# A nanobody against a YtkA-like domain

Exposed β-strands pose an awkward chemical problem: a binder must cover greasy side chains while accommodating the charges and backbone polar groups between them. This site, on a YtkA-like domain-containing protein from Gemmatimonadota, mixed all three. Every structure and effect described here came from computation, not measurement.

Target sequence: MNPHGRMATLLLLSTLFAGGCRGEMETGDPGLILDLAISPTPPAVGQARLIISLEDSAGAPVDGAEILVEGNMSHAGMAPVVDTALAEGPGRYGIADFRFTMAGDWVLTLRATLPDGRWVQAGKATNVVGDMGGGR

Starting nanobody: QVQLQESGGGLVQPGGSLRLSCAASGSTDNFLIVGWYRQTPGNQRELVATITINGRTSYADSLKGRFTISRENAENTVYLQMNSLKPEDTAIYYCKYRLRDPFGNIVDYWGQGTQVTVSS

Numbering runs sequentially along each chain, without an antibody scheme. Initially, the binder's CDR1 lay against target L68, E70 and V82, and its CDR2 against V82, D83 and D97. In CDR3, K96 and R100 formed salt bridges with target E66 and E70, respectively. Each mutant was made from the baseline, the best design up to that point, and compared with it.

## CDR2 and its neighbours along the V82 strand

My read on T52→F was a probable large loss in predicted affinity. The binder's T52 had rested on target V82 and hydrogen-bonded to its backbone. The mutant could not be placed reliably, but a phenyl ring was plausibly too bulky so near the strand.

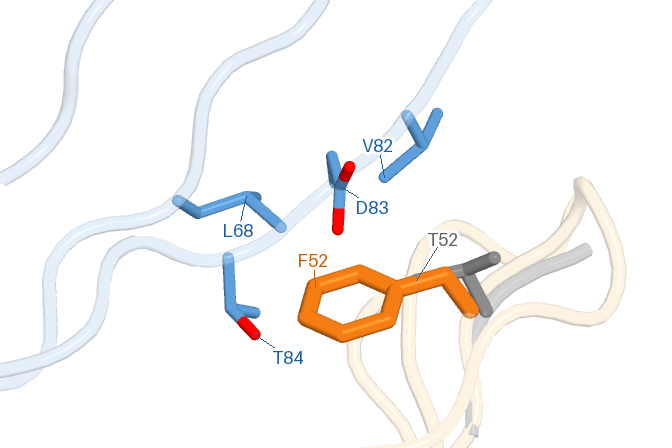
T52→F overlaid on the baseline pose near target L68, V82, D83 and T84, with the old side chain gray, the new one orange and target residues blue. Dashes in these pictures mark polar contacts in a single prediction; the text counts only contacts that most of the models share.

For T52→I, I53→V and S58→T together, the prediction was a setback. Binder residues 52 and 53 had both leaned on target V82, while S58 only grazed T84 and L86. With no dependable pose and three simultaneous changes, the cause could not be assigned.

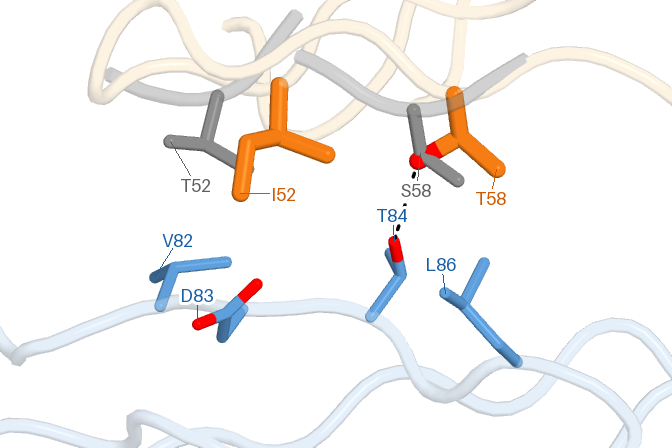
T52→I and S58→T beside target V82, D83, T84 and L86.

With I33→E, R56→L and I106→V, the binder's modelled hold was much weaker. Its I33 had covered target L68, R56 had paired with D83 and D97, and I106 had skimmed E70 and Q121. The new pose was uncertain. Placing a charge against leucine or removing salt bridges could each have been costly.

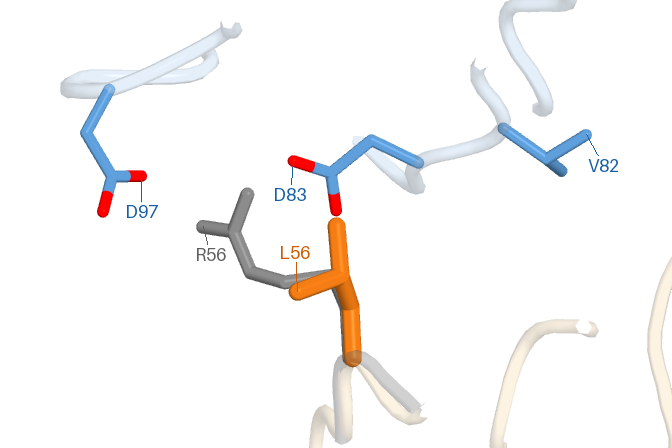
R56→L overlaid on the baseline pose, with target V82, D83 and D97.

R56→W sent predicted binding downward. Besides its salt bridges, the binder's arginine had lain against target D83 and hydrogen-bonded to the D97 backbone. No trustworthy pose emerged, but tryptophan offered surface without the charge that suits two aspartates.

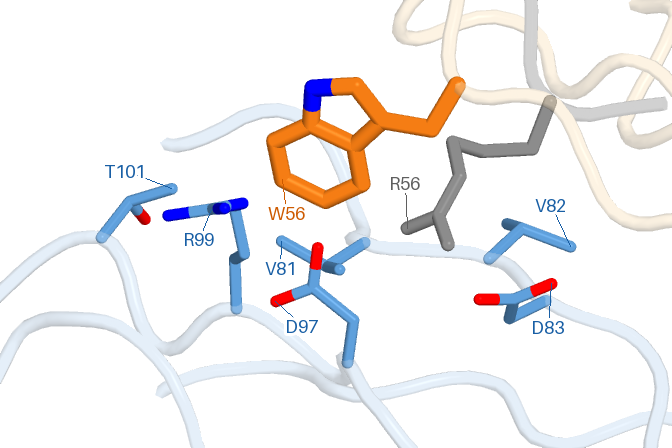
R56→W among target V82, D83, D97 and R99.

The predicted effect of R56→Q was much weaker binding, again without a settled pose. Glutamine can donate hydrogen bonds, but it is shorter and neutral. Since neither an aromatic nor a polar replacement served, the binder probably needed arginine's charge and reach here.

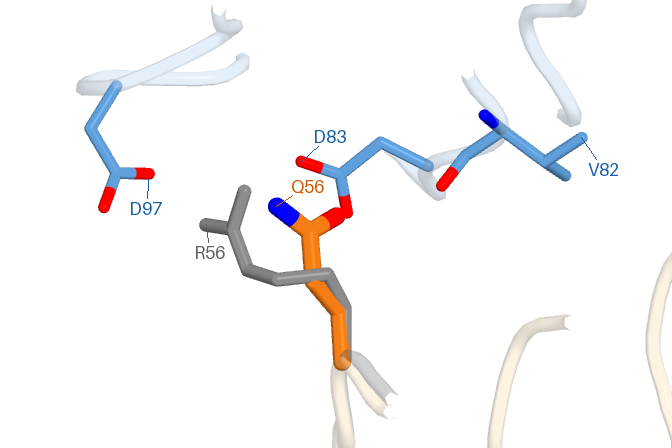
R56→Q overlaid on the baseline pose, facing target D83 and D97.

I read S58→L as a probable gain in computed affinity. Where the binder's serine had hardly reached target T84 and L86, leucine settled against L86. It apparently covered a hydrophobic spot that serine was too small and polar to use. This mutant became the baseline.

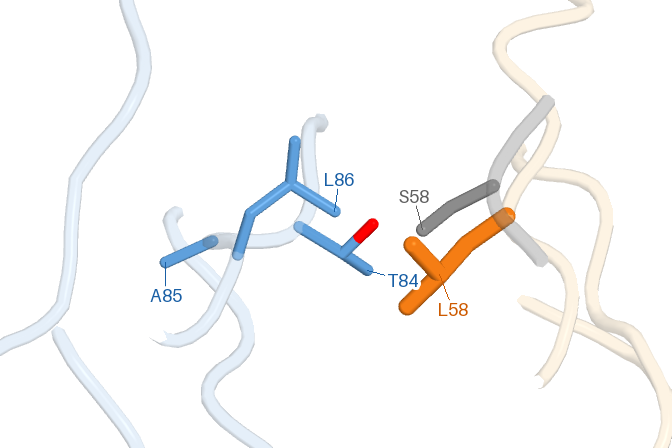
S58→L beside target T84, A85 and L86.

I33→R, T52→N and R98→L added up to a large predicted setback. The binder's I33 had touched target L68 and T52 had engaged V82, while R98 hydrogen-bonded to T113 close to the like-charged R111. The mutant had no credible placement, and the three effects could not be separated.

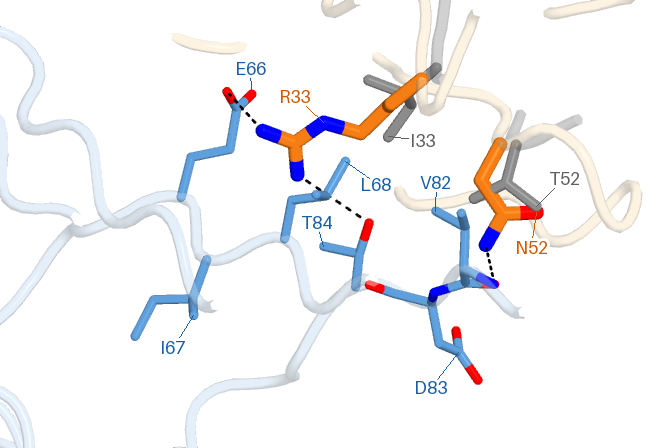
I33→R and T52→N near target E66, L68, V82 and T84.

In the T52→L mutant, the computed hold was far weaker, and the pose was unresolved. Leucine could neither keep threonine's hydrogen bond to the target V82 backbone nor match its compactness, so either size or polarity might have mattered.

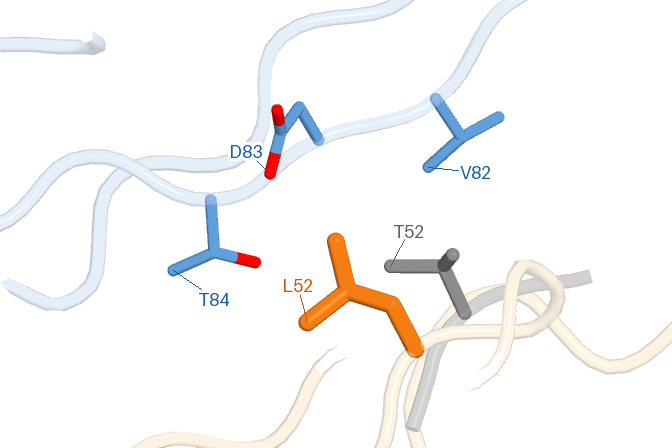
T52→L next to target V82, D83 and T84.

## CDR3 and the rim of the interface

F103→S moved predicted binding in neither direction. Neither side chain made lasting contact with the target, which suited a neutral result, although the salt bridge from binder K96 to target E66 disappeared. The substitution was not kept.

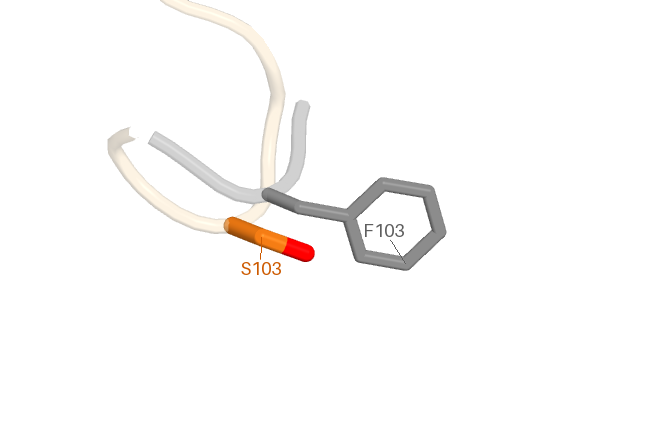
F103→S, with no target residue close enough to draw.

T57→K was expected to weaken binding. This CDR2 position had no persistent target contact before or after, yet binder Y37 lost its packing against target E66. The contacts did not explain how that loss arose.

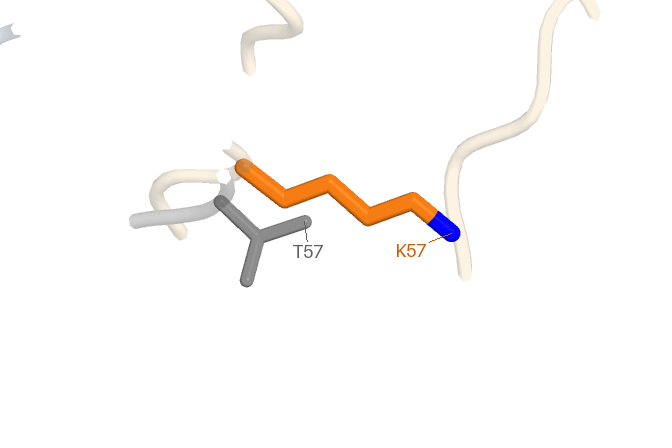
T57→K, with no target residue within drawing range.

My reading of R98→S was a probable gain in predicted affinity. Serine gave up the hydrogen bond to target T113 but removed a positive charge from beside target R111. Relief of that repulsion may have let CDR3 settle closer: binder R100 now packed against and hydrogen-bonded to target T109, and the binder's G104 backbone bonded to Q121. Binder T52 lost its hydrogen bond to V82, which suggested that this bond was dispensable. The new baseline carried L58 and S98.

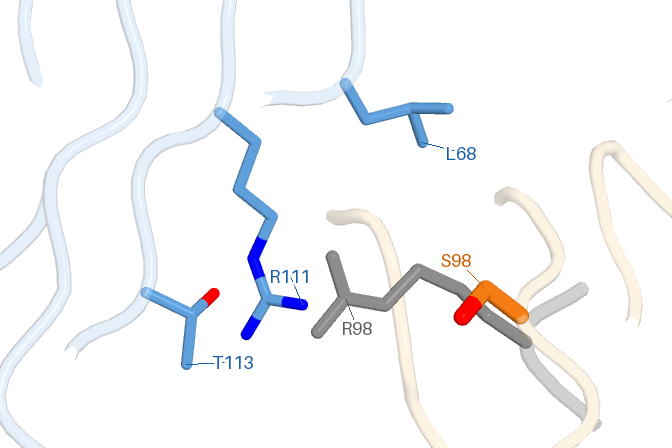
R98→S near target L68, R111 and T113.

## The loops around V82 and L68

On this baseline, T52→L was a major computed setback. Leucine touched target D83 as well as V82, but neighbouring contacts suffered. Binder N54 lost its bond to the V82 backbone, and R56 lost both its packing on D83 and its bond to the D97 backbone. Because T52 had no hydrogen bond left to lose, bulk was the likelier problem.

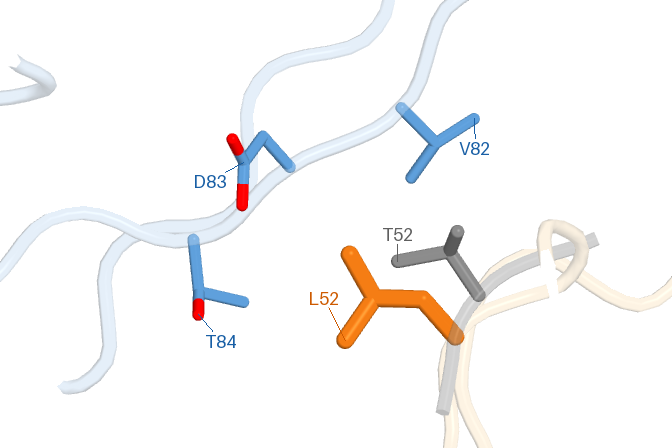
T52→L alongside target V82, D83 and T84.

With I53→V, the modelled hold was essentially unchanged. Valine lay against target V82 as isoleucine had, so the extra carbon seemed to contribute little. The baseline retained I53.

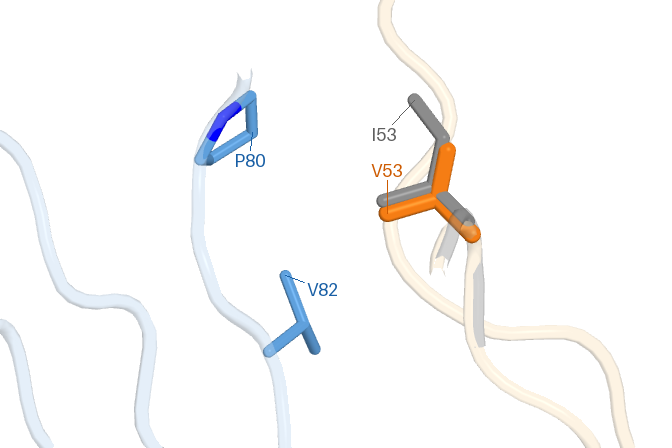
I53→V beside target P80 and V82.

I53→F drove predicted binding sharply downward. The ring reached target P80 in addition to V82, but binder N54 lost its bond to the V82 backbone, R100 its packing on T109, and G104 its bond to Q121. The ring may have shifted the whole binder, trading a local contact for losses across two loops.

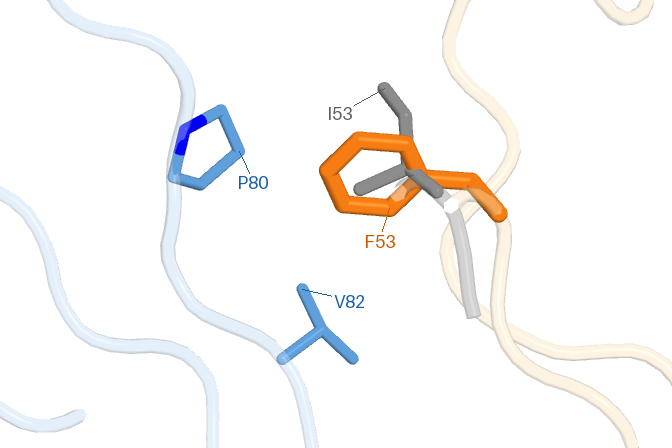
I53→F against target P80 and V82.

The expected effect of I33→L, D101→G and F103→S together was stronger binding. The binder's L33 kept the contact with target L68 and added T84, while S98 gained a hydrogen bond to target R111. Binder positions 101 and 103 had no stable target contact before or after. Better packing or a more flexible CDR3 could have helped, and F103→S alone had been neutral earlier, but no single substitution could be credited. All three entered the baseline.

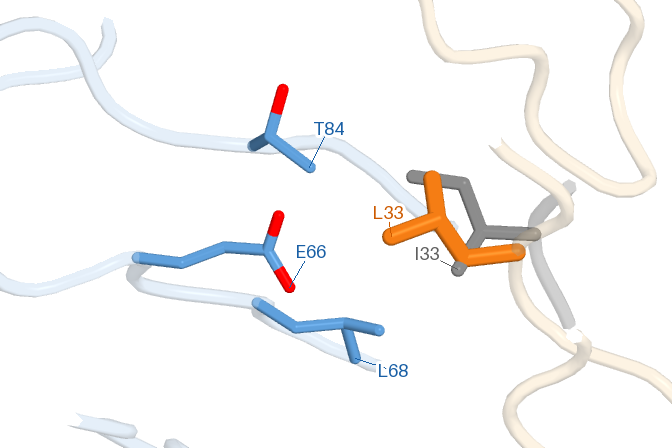
I33→L near target E66, L68 and T84.

I read T52→M as a probable steep loss in modelled affinity. Methionine lay against target D83 instead of V82. Binder L33 lost its packing on T84, Y37 its packing on E66, and N54 its bond to the P80 backbone. Even a flexible side chain seemed too long for this space.

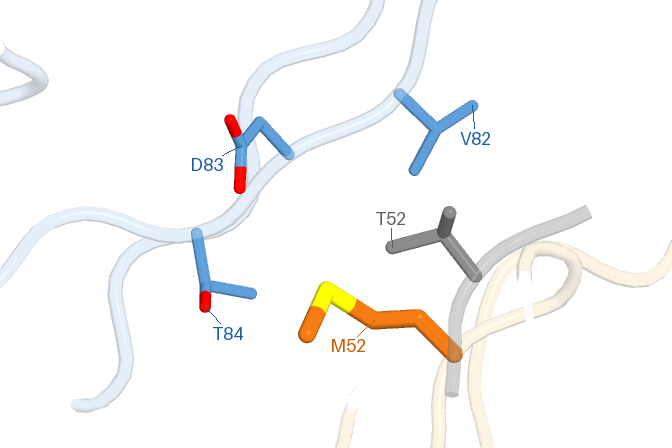
T52→M among target V82, D83 and T84.

L33→Y, T50→K and N54→L amounted to a severe predicted setback. The binder's L33 had covered target L68 and T84, T50 had brushed E66 and T84, and N54 had bonded to the P80 and V82 backbone. No reliable pose remained. Crowding and the loss of asparagine's amide were both plausible causes, though neither was isolated.

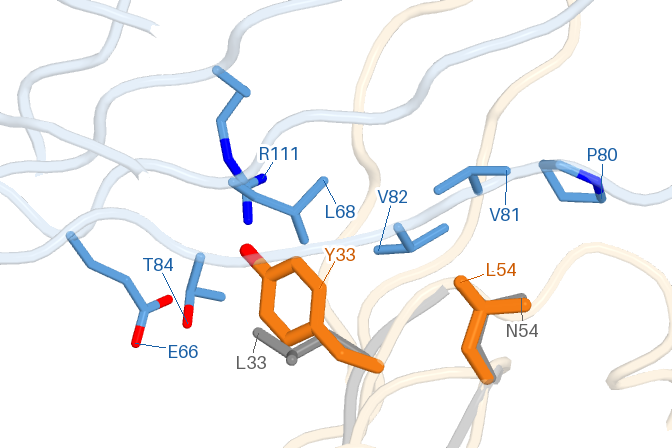
N54→L and L33→Y overlaid on the baseline pose, near target L68, P80, V82 and T84.

## The interface as a whole

The best design combined I33→L, S58→L, R98→S, D101→G and F103→S. Its predicted binding was far stronger than the starting nanobody's, and its interface was modelled with confidence.

Final nanobody: QVQLQESGGGLVQPGGSLRLSCAASGSTDNFLLVGWYRQTPGNQRELVATITINGRTLYADSLKGRFTISRENAENTVYLQMNSLKPEDTAIYYCKYSLRGPSGNIVDYWGQGTQVTVSS

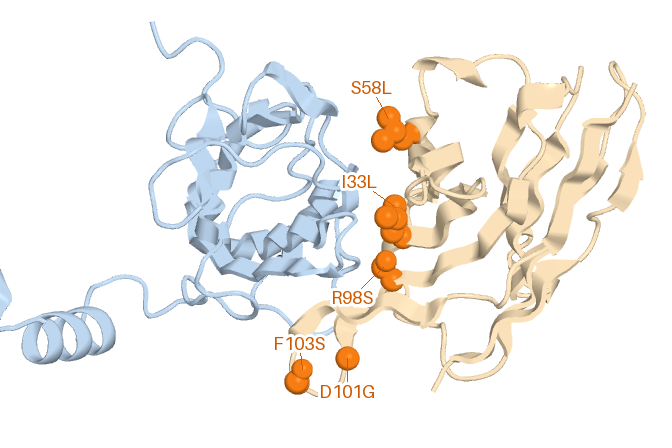
The final complex, with the target pale blue, the binder pale orange and the side chains that differ from the start as orange spheres.

The predictions favored aliphatic cover for the target's hydrophobic residues: binder L32 and L33 over L68, isoleucine or valine at 53 against V82, and leucine at 58 against L86. Beside the V82 strand, they favored compact threonine at binder position 52, where every mutant with a larger residue fared worse. Binder N54 supplied hydrogen bonds to the target backbone, though it was never tested alone.

Around that core, the favored design matched charges. Binder R56 paired with target D83, K96 with E66, R100 with E70 and D108 with R111, although only R56 was probed directly. Small, neutral serine was preferred to arginine at binder position 98, facing target R111.

The predictions argued against bulk at binder position 52, an aromatic ring at 53, a neutral residue at 56, lysine at 57 and arginine at 98. Added contact was favored where it extended the interface, as at target L86, and disfavored where it came at the expense of the hydrogen bonds along the strand.